The target is a MaoC-like domain-containing protein from candidate-phyla bacteria, possibly just one domain of it: MFYFEDVVVGEPLETPGRTLTEADIVQYVGLTGEWEPRTTDEVAASLAETKGRVIPDLLPLCMSSGLGWRVPQPPLAVLAFMGFEWKFSLPLRIGDTIRSRSRTAAKRSMKDGGVVVEEREILNQRGEVVQSGRLTLLVAKRPRK

The starting binder is an antibody Fv: VH: EVQLVESGGGLVQPGKSLKLSCEASGFSFSSYDMHWVRQAPGRGLESVAYISKSSSIIKYADAVKGRFTVSRDNAKNLLFLQMNILKSEDTAMYYCARPYLPGLYWGQGTMVTVSS VL: DIQMTQSPSSLPASLGDRVTINCQASQDNFFSVNWYQQKPGKAPKLLIYYYGFLADGVPSRFSGSGSGRDSSFTISSLESEDIGSYYCQQSSLTDSTFGPGTKLEIK

Predicted structure:
Amino acid sequence: MFYFEDVVVGEPLETPGRTLTEADIVQYVGLTGEWEPRTTDEVAASLAETKGRVIPDLLPLCMSSGLGWRVPQPPLAVLAFMGFEWKFSLPLRIGDTIRSRSRTAAKRSMKDGGVVVEEREILNQRGEVVQSGRLTLLVAKRPRK
Amino acid sequence: EVQLVESGGGLVQPGKSLKLSCEASGFSFSSYDMHWVRQAPGRGLESVAYISKSSSIIKYADAVKGRFTVSRDNAKNLLFLQMNILKSEDTAMYYCARPYLPGLYWGQGTMVTVSS
Amino acid sequence: DIQMTQSPSSLPASLGDRVTINCQASQDNFFSVNWYQQKPGKAPKLLIYYYGFLADGVPSRFSGSGSGRDSSFTISSLESEDIGSYYCQQSSLTDSTFGPGTKLEIK
Repeated sequence: MFYFEDVVVGEPLETPGRTLTEADIVQYVGLTGEWEPRTTDEVAASLAETKGRVIPDLLPLCMSSGLGWRVPQPPLAVLAFMGFEWKFSLPLRIGDTIRSRSRTAAKRSMKDGGVVVEEREILNQRGEVVQSGRLTLLVAKRPRK
Repeated sequence: EVQLVESGGGLVQPGKSLKLSCEASGFSFSSYDMHWVRQAPGRGLESVAYISKSSSIIKYADAVKGRFTVSRDNAKNLLFLQMNILKSEDTAMYYCARPYLPGLYWGQGTMVTVSS
Repeated sequence: DIQMTQSPSSLPASLGDRVTINCQASQDNFFSVNWYQQKPGKAPKLLIYYYGFLADGVPSRFSGSGSGRDSSFTISSLESEDIGSYYCQQSSLTDSTFGPGTKLEIK
């Protein structure tokens, strides 16, 4: 486990790539019930402003958290998500490959843990930032013996 | 001690080329992304180029795209900026900088003057 | 594209004054806002990171605050060595955008 004391401000992390597929949309819609035509109906999506189906906006954010487990670093001892702020800049489509990059921007000790601010970007295969934001996490301090 | 030492600046004519170098020491250079930042005389700071630690992500300012090429040699702890088709507006002090310590850590800069 | 504005562009002040410089990004990409001091002929030096955190070795008379698009930088009591230019910066993981700078001068 990576505890609050182990966190270093400014240390970058980069995940492996992940190619987005039809199955990802199907699983996301099946889980969430979000049957938006722009993601599920190619005919409707082709007539929409997007000119074809797009990946559901929140799915890459969720995937970026999963990709964080595939980096060569012990998992952060997260006690709670305190908040996040997120911006959507470019669409993603089936066949695109994403990766996530993140770093700790600041940390502050508290009595029962510490607050960690993480900056995160999701990039496509062309190196373009498609989504970005920051997460505020409550992280455990190292247990006393 | 962390050090970034730029070199290769000088006086050149418009349309010519110049290659800048930055020698890094006191840290694991191959573990860090790097930036080039410039400052025209009496002007503000402008990001020029970015290169990730493995060179897999490279970005340029619009004003230099297609003319400048950033590269690195991790075995020799060197960062480079190849500047082609130089224009008078490229006249500036050029800094290499290491990100991801809180903010940027800067070298001392090397001056490039493009003048006929 | 992110644009940074900074006010004022020039700031004459007397020794001992409290001075404040403001910075605004054209949009909030939710990354760091940092403040740098540049003395004539020198490279910039980091003073404040992530809106309000003081960099190592920086005197406590310097402070920062803000959130989102808005950031401010304050010197609580101006000293003669504080002459120079001050820049805000919004930094993403792959990009960096600086404000136009504020020239601080002693009257």

Numbering runs sequentially along each chain. Binder residues carry a VH or VL label, and unlabelled residues belong to the target. Every structure and binding outcome here comes from computation, with no experiment behind it.

The site consists mostly of strands, with charged side chains such as R101, R103, E119 and E121 close to the small residues A105, A106 and G133. VL covers much of it with its three CDR loops, while VH reaches R101, L123 and a loop bearing V9, G10 and P12. Each variant is made from, and compared with, the template: the best design up to that point.

## VL 32, 50 and 51

What follows from VL S32T/Y50L/Y51F? Predicted affinity is far lower, and the template stays.

In the template, VL S32 hydrogen-bonds to R103 and E119, VL Y50 lies against A105, A106 and V117, and VL Y51 grazes R134. Threonine may crowd the serine's position, and leucine may cover the hydrophobic patch less well than a ring. The variant has no reliable modelled pose, so neither idea can be checked.

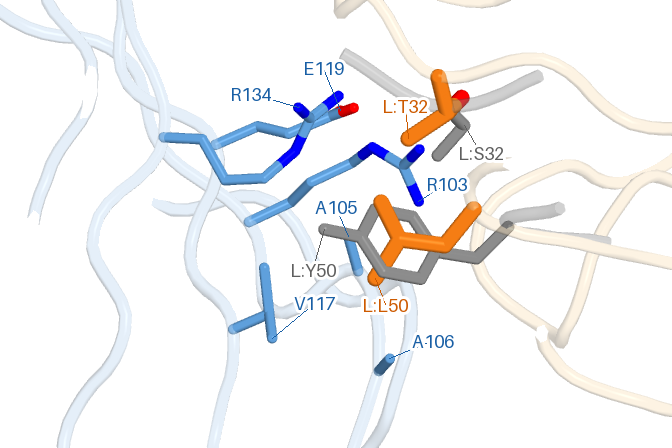
VL Y50L and S32T near R103, A105, V117 and E119, with old side chains gray, new ones orange and target residues blue. In every panel, a dashed line is a polar contact in that particular model; the description keeps to bonds found in a majority of the models.

## VH 100 with VL 30 and 31

How does VH Y100R with VL F30M/F31I compare? It underperforms in silico and is set aside.

Three aromatic rings go at once. VH Y100 touches G10, P12 and R103, VL F30 covers E85, W86, K87, G133 and R134, and VL F31 rests on E119, E121 and S132. Lost packing or an arginine near R103 could be responsible, but the variant's placement is too uncertain to tell.

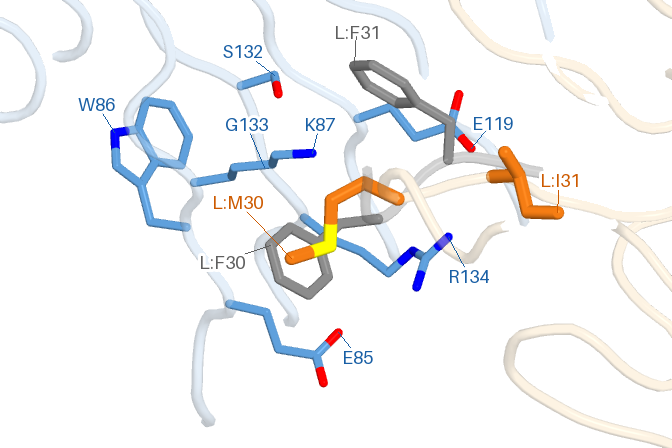
VL F30M and F31I beside E85, W86, K87, E119 and G133.

## VH 33 and VL 30

What is the effect of VH D33E with VL F30L? The pair is expected to enhance affinity greatly, and it becomes the template.

The longer acid at VH 33 keeps the salt bridge to R101. VL L30 still packs against E85, W86, K87 and G133, and now makes a backbone hydrogen bond to R134. VL D28 gains one to K87, suggesting that the smaller leucine lets CDR-L1 settle against the strands. Meanwhile VH P102 picks up R103 and A105, and VH Y100 leaves G10 and R103. Neither mutation can be credited alone.

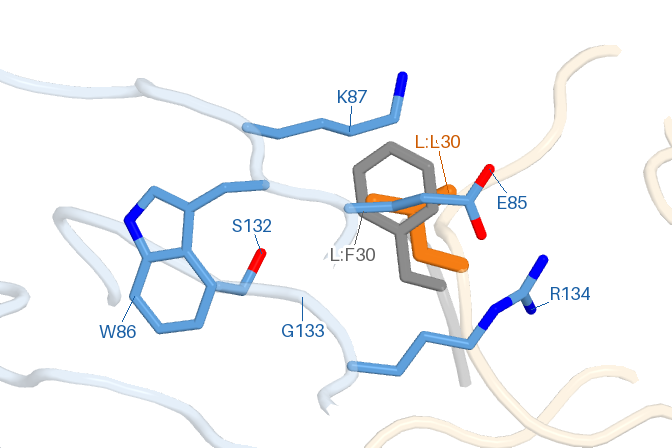
VL F30L among E85, W86, K87, G133 and R134.

## VL 32, 53 and 94

Where does VL S32I/F53W/T94Y lead? The predicted effect is strongly negative, so nothing is kept.

Isoleucine cannot make the side-chain hydrogen bond from VL S32 to E119. The other mutations enlarge VL F53, which sits on A106, and VL T94, which skims R101 and E121. Crowding is plausible, though no dependable pose emerges.

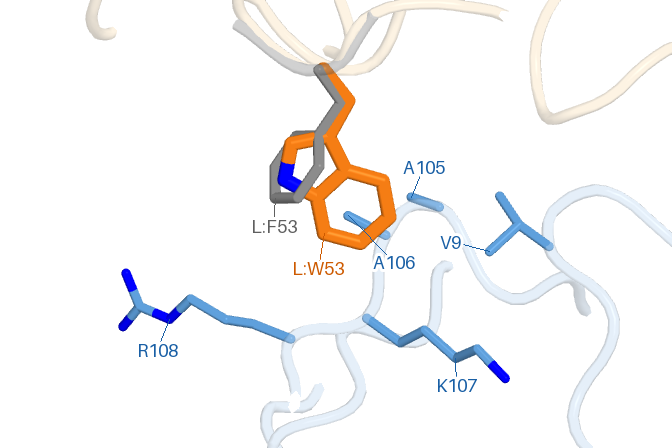
VL F53W laid onto the template's pose near A105, A106 and K107.

## VH 101 and VL 31

What does VH L101M with VL F31R do? Predicted affinity falls sharply, leaving the template in place.

An arginine might seem a natural partner for E119 and E121. Yet VL R31 only brushes E119 and R134, where the phenylalanine lay across both glutamates and S132. Charged residues also offer carbon surface, which a flat ring may use better. VH M101 loosens the contact with V9 too, and VL L30 loses its backbone bond to R134. A few contacts gained elsewhere apparently do not compensate.

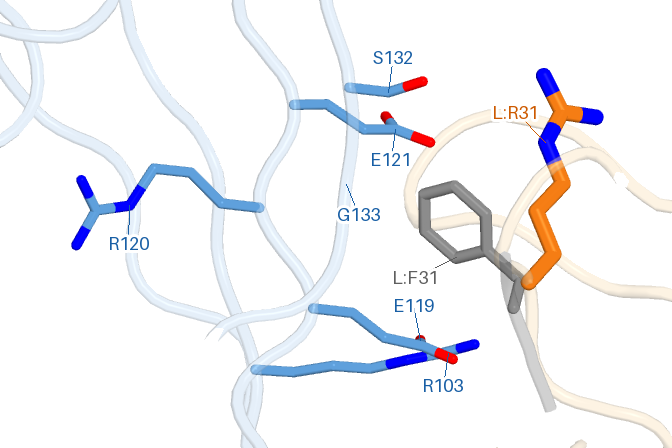
VL F31R near E119, E121, S132 and G133.

## VH 56 and 101 with VL 91

How does VH S56A/L101F with VL S91G fare? It is predicted to be very damaging and is dropped.

VH S56 hardly reaches R99, VH L101 packs against V9, and VL S91 bonds to R103 through its backbone. Glycine could loosen CDR-L3, or phenylalanine could fit poorly beside V9. Without a trustworthy pose, the cause stays open.

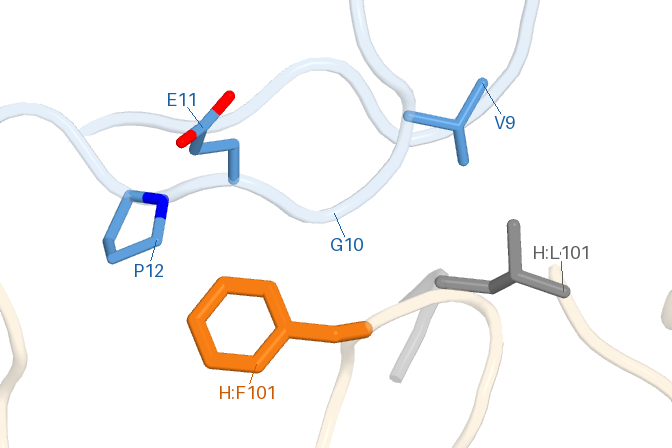
VH L101F beside V9, G10, E11 and P12.

## VL 30 and 50

What happens with VL L30Q/Y50Q? This variant underperforms badly in silico, and the template holds.

Polar amides replace two packing residues, VL L30 by W86 and G133 and VL Y50 on A105, A106 and V117. Burying an amide without hydrogen-bond partners is costly, which may explain the result, although the model finds no convincing arrangement.

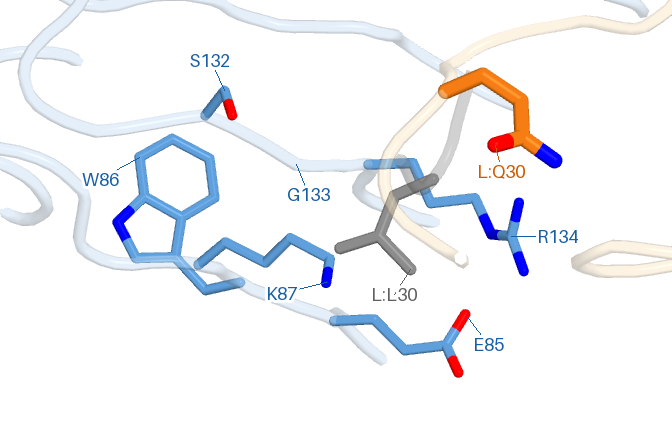
VL L30Q laid onto the template's pose near E85, W86, K87 and G133.

## VH 33 and 101 with VL 96

What about VH E33D/L101K with VL S96R? Predicted affinity is higher, and all three mutations enter the template.

The restored VH D33 bridges to R101, so either acid can serve. VH K101 still packs on V9, presumably through its carbon chain. VL R96 replaces a serine with no stable contact and brings a positive charge near R103, which would ordinarily be unfavorable. VL S92 gains a backbone bond to R103 and VH I57 meets R101, while VL L93 leaves R120. These contacts do not clearly explain the gain.

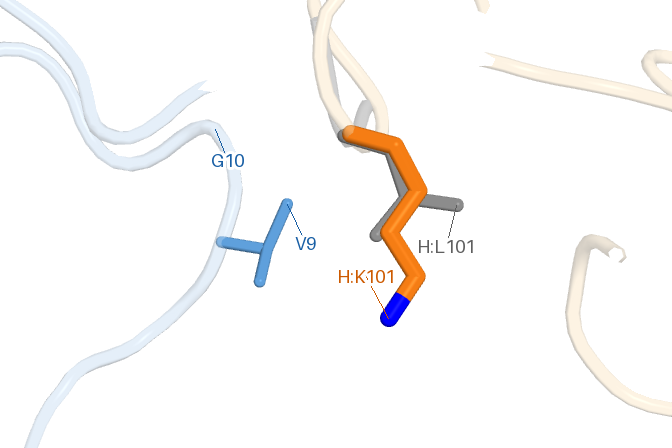
VH L101K next to V9 and G10.

## VH 102 with VL 29, 92 and 93

What comes of VH P102T with VL N29T/S92G/L93F? The set is predicted to be advantageous and is carried forward.

VL F93 keeps the leucine's contacts with R101, S102, R103 and E121 and extends to E119. Broader coverage is a plausible benefit, though it is not isolated. VH T102 still sits on R103 and A105, VL T29 still grazes K87, and VL G92 retains the backbone bond to R103. Elsewhere, VH I57 shifts from R101 to G127, VL F31 leaves S132, and VL S32 holds E119 only through a backbone bond.

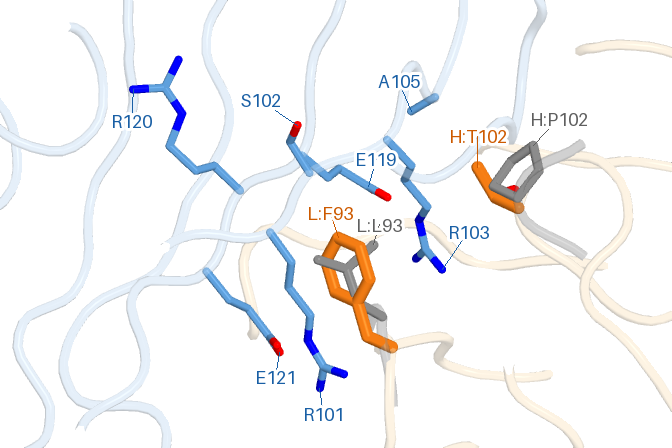
VL L93F and VH P102T near R101, R103, A105, E119 and E121.

## VH 33 and 101 with VL 50

How does VH D33W/K101Q with VL Y50K perform? It is expected to reduce affinity severely and is discarded.

Tryptophan cannot form the salt bridge from VH D33 to R101, and lysine puts a charge where VL Y50 covers hydrophobic residues. Glutamine also replaces the side chain on V9. The first two look costly, but the modelled complex is too uncertain to divide the blame.

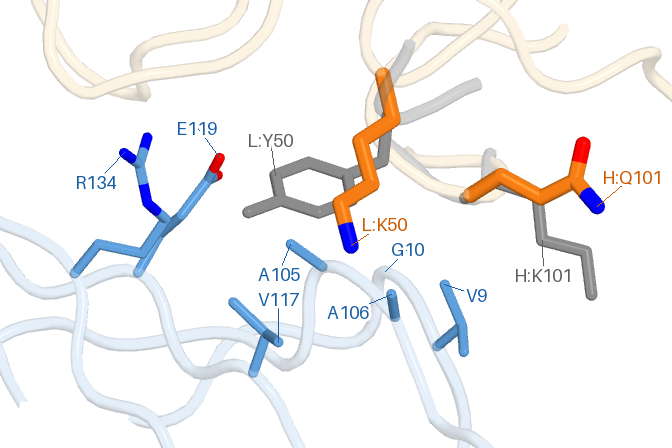
VL Y50K and VH K101Q near V9, A105, A106 and V117.

## VH 31 and 101 with VL 53

What results from VH S31N/K101I with VL F53L? The predicted effect is negative, so the template remains.

VH I101 still touches V9 and VL L53 still touches A106, while VH N31 loses a marginal contact with P12. More changes appear elsewhere: VL F31 leaves E121 and G133, and VL G92 loses its bond to R103, although VL S91 gains one. Keeping local contacts may not suffice if neighboring loops shift.

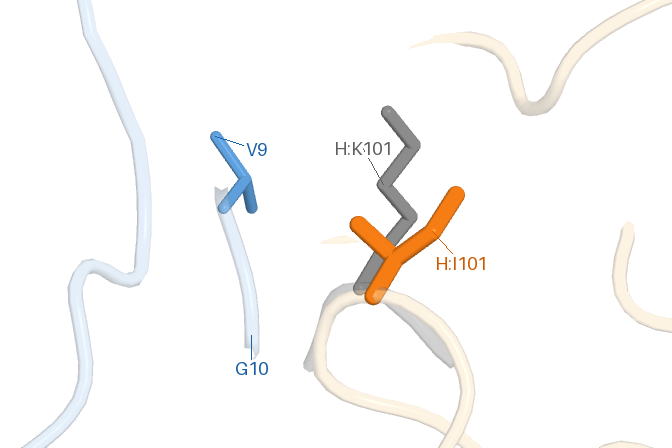
VH K101I beside V9 and G10.

## VH 102 with VL 31 and 93

How does the model treat VH T102N with VL F31L/F93P? Predicted affinity is much lower, and the variant is dropped.

The rings at VL 31 and VL 93, which both cover E119 and E121, disappear together. Proline also constrains CDR-L3, and asparagine alters the residue against R103 and A105. Lost central packing is a reasonable guess, with no firm pose to support it.

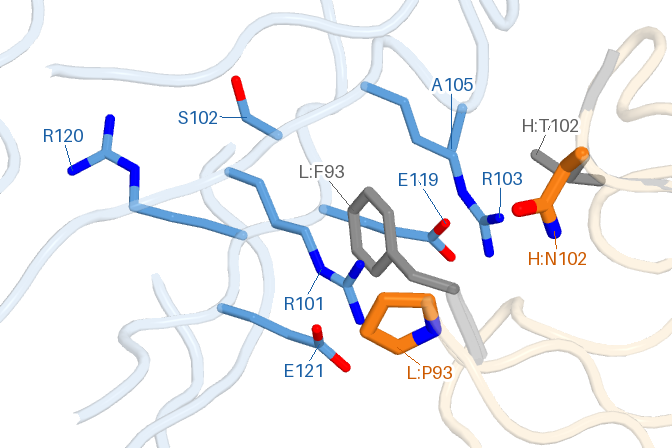
VL F93P and VH T102N laid onto the template's pose near R101, R103, A105 and E121.

## VL 32, 92 and 93

What does VL S32D/G92Q/F93Y bring? It falls far below the template in silico and is not adopted.

VL S32 has a backbone bond to E119, so an aspartate there risks repulsion. Glutamine adds bulk where VL G92 bonds to R103, and tyrosine adds a hydroxyl to the closely packed ring at VL 93. Any could interfere, and the variant cannot be placed reliably.

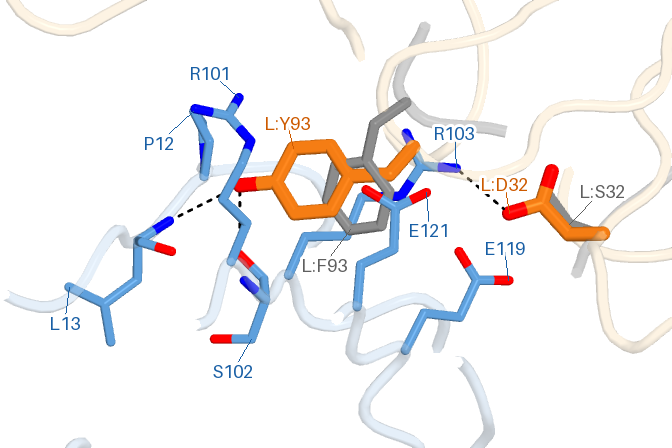
VL F93Y and S32D near R101, R103, E119 and E121.

## VH 32 with VL 31, 50 and 93

What is the outcome of VH Y32D with VL F31T/Y50L/F93Y? A large loss of affinity is predicted, and the template is retained.

VH Y32 only skims P12, but the VL mutations alter three main packing residues. Threonine offers less surface to E119, E121 and G133, leucine replaces the ring over V117, and VL 93 again gains a hydroxyl. Their combined cost may explain why no credible pose appears.

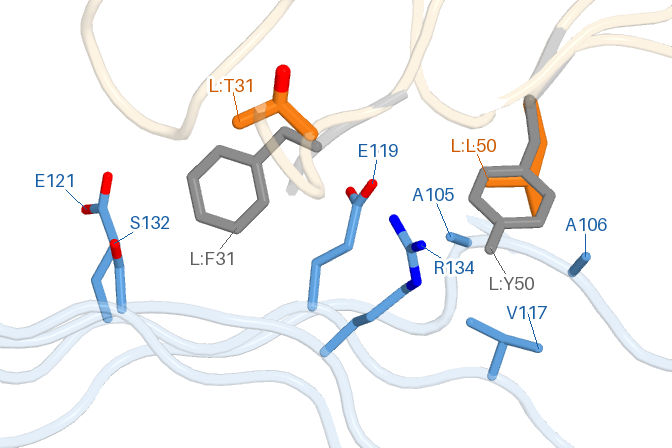
VL Y50L and F31T laid onto the template's pose near A105, V117, E119 and E121.

## VL 91 and 96

How does VL S91R/R96Y compare? The pair is predicted to be highly damaging and is left behind.

VL Y96 removes one positive charge near R103 and makes no lasting contact. VL R91 introduces another, pressed against R103 in place of the serine's backbone bond. Repulsion may matter more at this closer-packed position, though the loss of VL R96 could contribute. Added contacts with S132, E119 and R120 do not offset the decline.

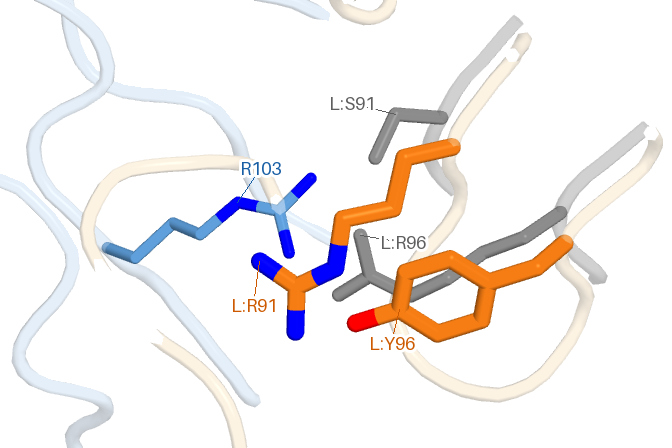
VL S91R and R96Y around R103.

## VH 32 and VL 92

What changes with VH Y32N and VL G92P? They are predicted to be tolerated, leaving affinity about level, and the template is unchanged.

VH N32 gives up a faint contact with P12. VL P92 loses the backbone bond to R103 and only brushes R103 and E121. However, VL S32 regains its side-chain bond to E119, and VL F31 trades G133 for S132, so gains and losses may balance.

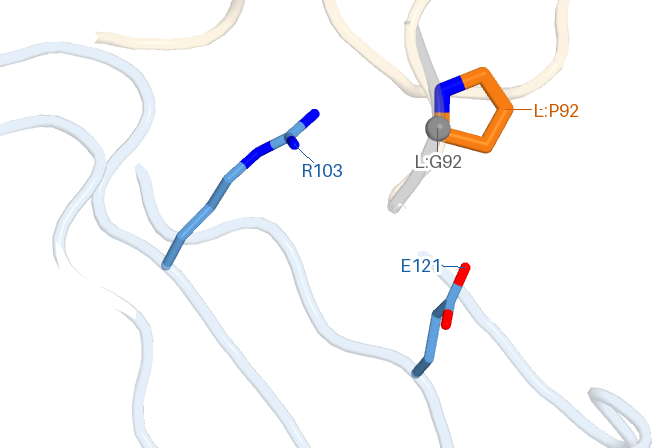
VL G92P beside R103 and E121.

## VH 50 with VL 53 and 93

What follows from VH Y50E with VL F53Y/F93D? Predicted affinity drops steeply, and none of the mutations is kept.

Acids might appear suited to R101 and R103. But VH Y50 already hydrogen-bonds to R101, and aspartate at VL 93 exchanges broad packing for a charge near E119 and E121. VL Y53 adds a hydroxyl by A106. With the pose unresolved, repulsion is only a possible explanation.

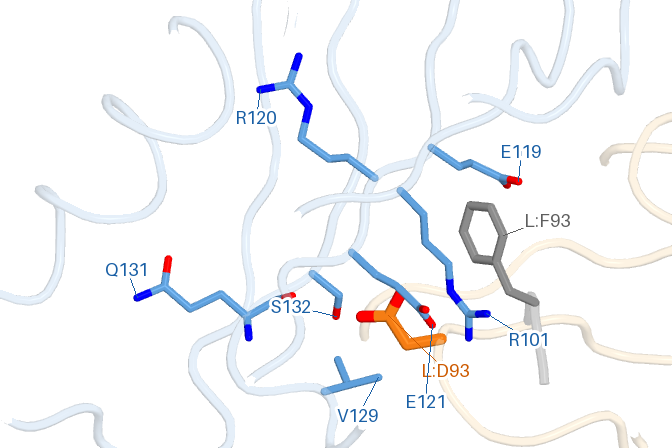
VL F93D laid onto the template's pose near R101, E119 and E121.

## The design and its target

The best design carries VH L101K/P102T and VL N29T/F30L/S92G/L93F/S96R. It far outperforms the start in silico, and its interface is modelled with confidence.

Its sequence is: VH: EVQLVESGGGLVQPGKSLKLSCEASGFSFSSYDMHWVRQAPGRGLESVAYISKSSSIIKYADAVKGRFTVSRDNAKNLLFLQMNILKSEDTAMYYCARPYKTGLYWGQGTMVTVSS VL: DIQMTQSPSSLPASLGDRVTINCQASQDTLFSVNWYQQKPGKAPKLLIYYYGFLADGVPSRFSGSGSGRDSSFTISSLESEDIGSYYCQQSGFTDRTFGPGTKLEIK

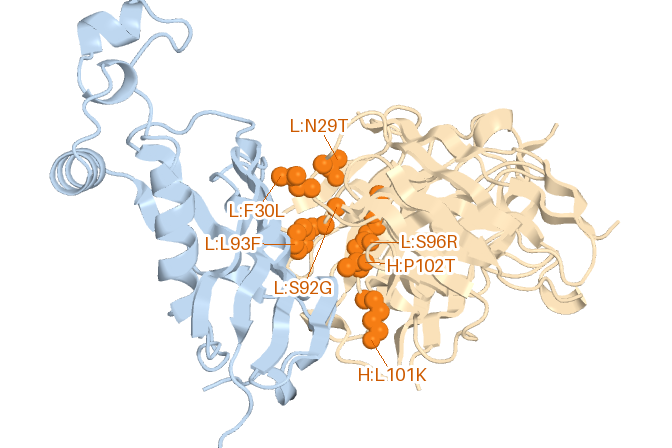
The whole final complex, with the target pale blue, the binder pale orange and side chains that differ from the start as orange spheres.

The predictions favor hydrophobic packing across this charged surface: phenylalanines at VL 31 and VL 93 over E119 and E121, tyrosine at VL 50 on A105, A106 and V117, and phenylalanine at VL 53 on A106. At VL 30 they favor leucine, accompanied by CDR-L1 backbone bonds to K87 and R134.

Around that packing, the favored designs hold R101 with an acid at VH 33 and tyrosine at VH 50. They keep serine at VL 32 beside E119 and compact residues at VL 91 and VL 92 beside R103. Lysine at VH 101 against V9, threonine at VH 102 against R103 and A105, and arginine at VL 96 all belong to improved variants, although their separate contributions are unknown.

The predictions argue against shrinking the main aromatic residues or giving them a charge, putting a polar side chain at VL 30, enlarging VL 32, and pressing an arginine against R103 from VL 91. Because every variant combines mutations, these preferences are inferences, and they are firmest where the pattern recurs, at VL 31, 32, 50 and 93.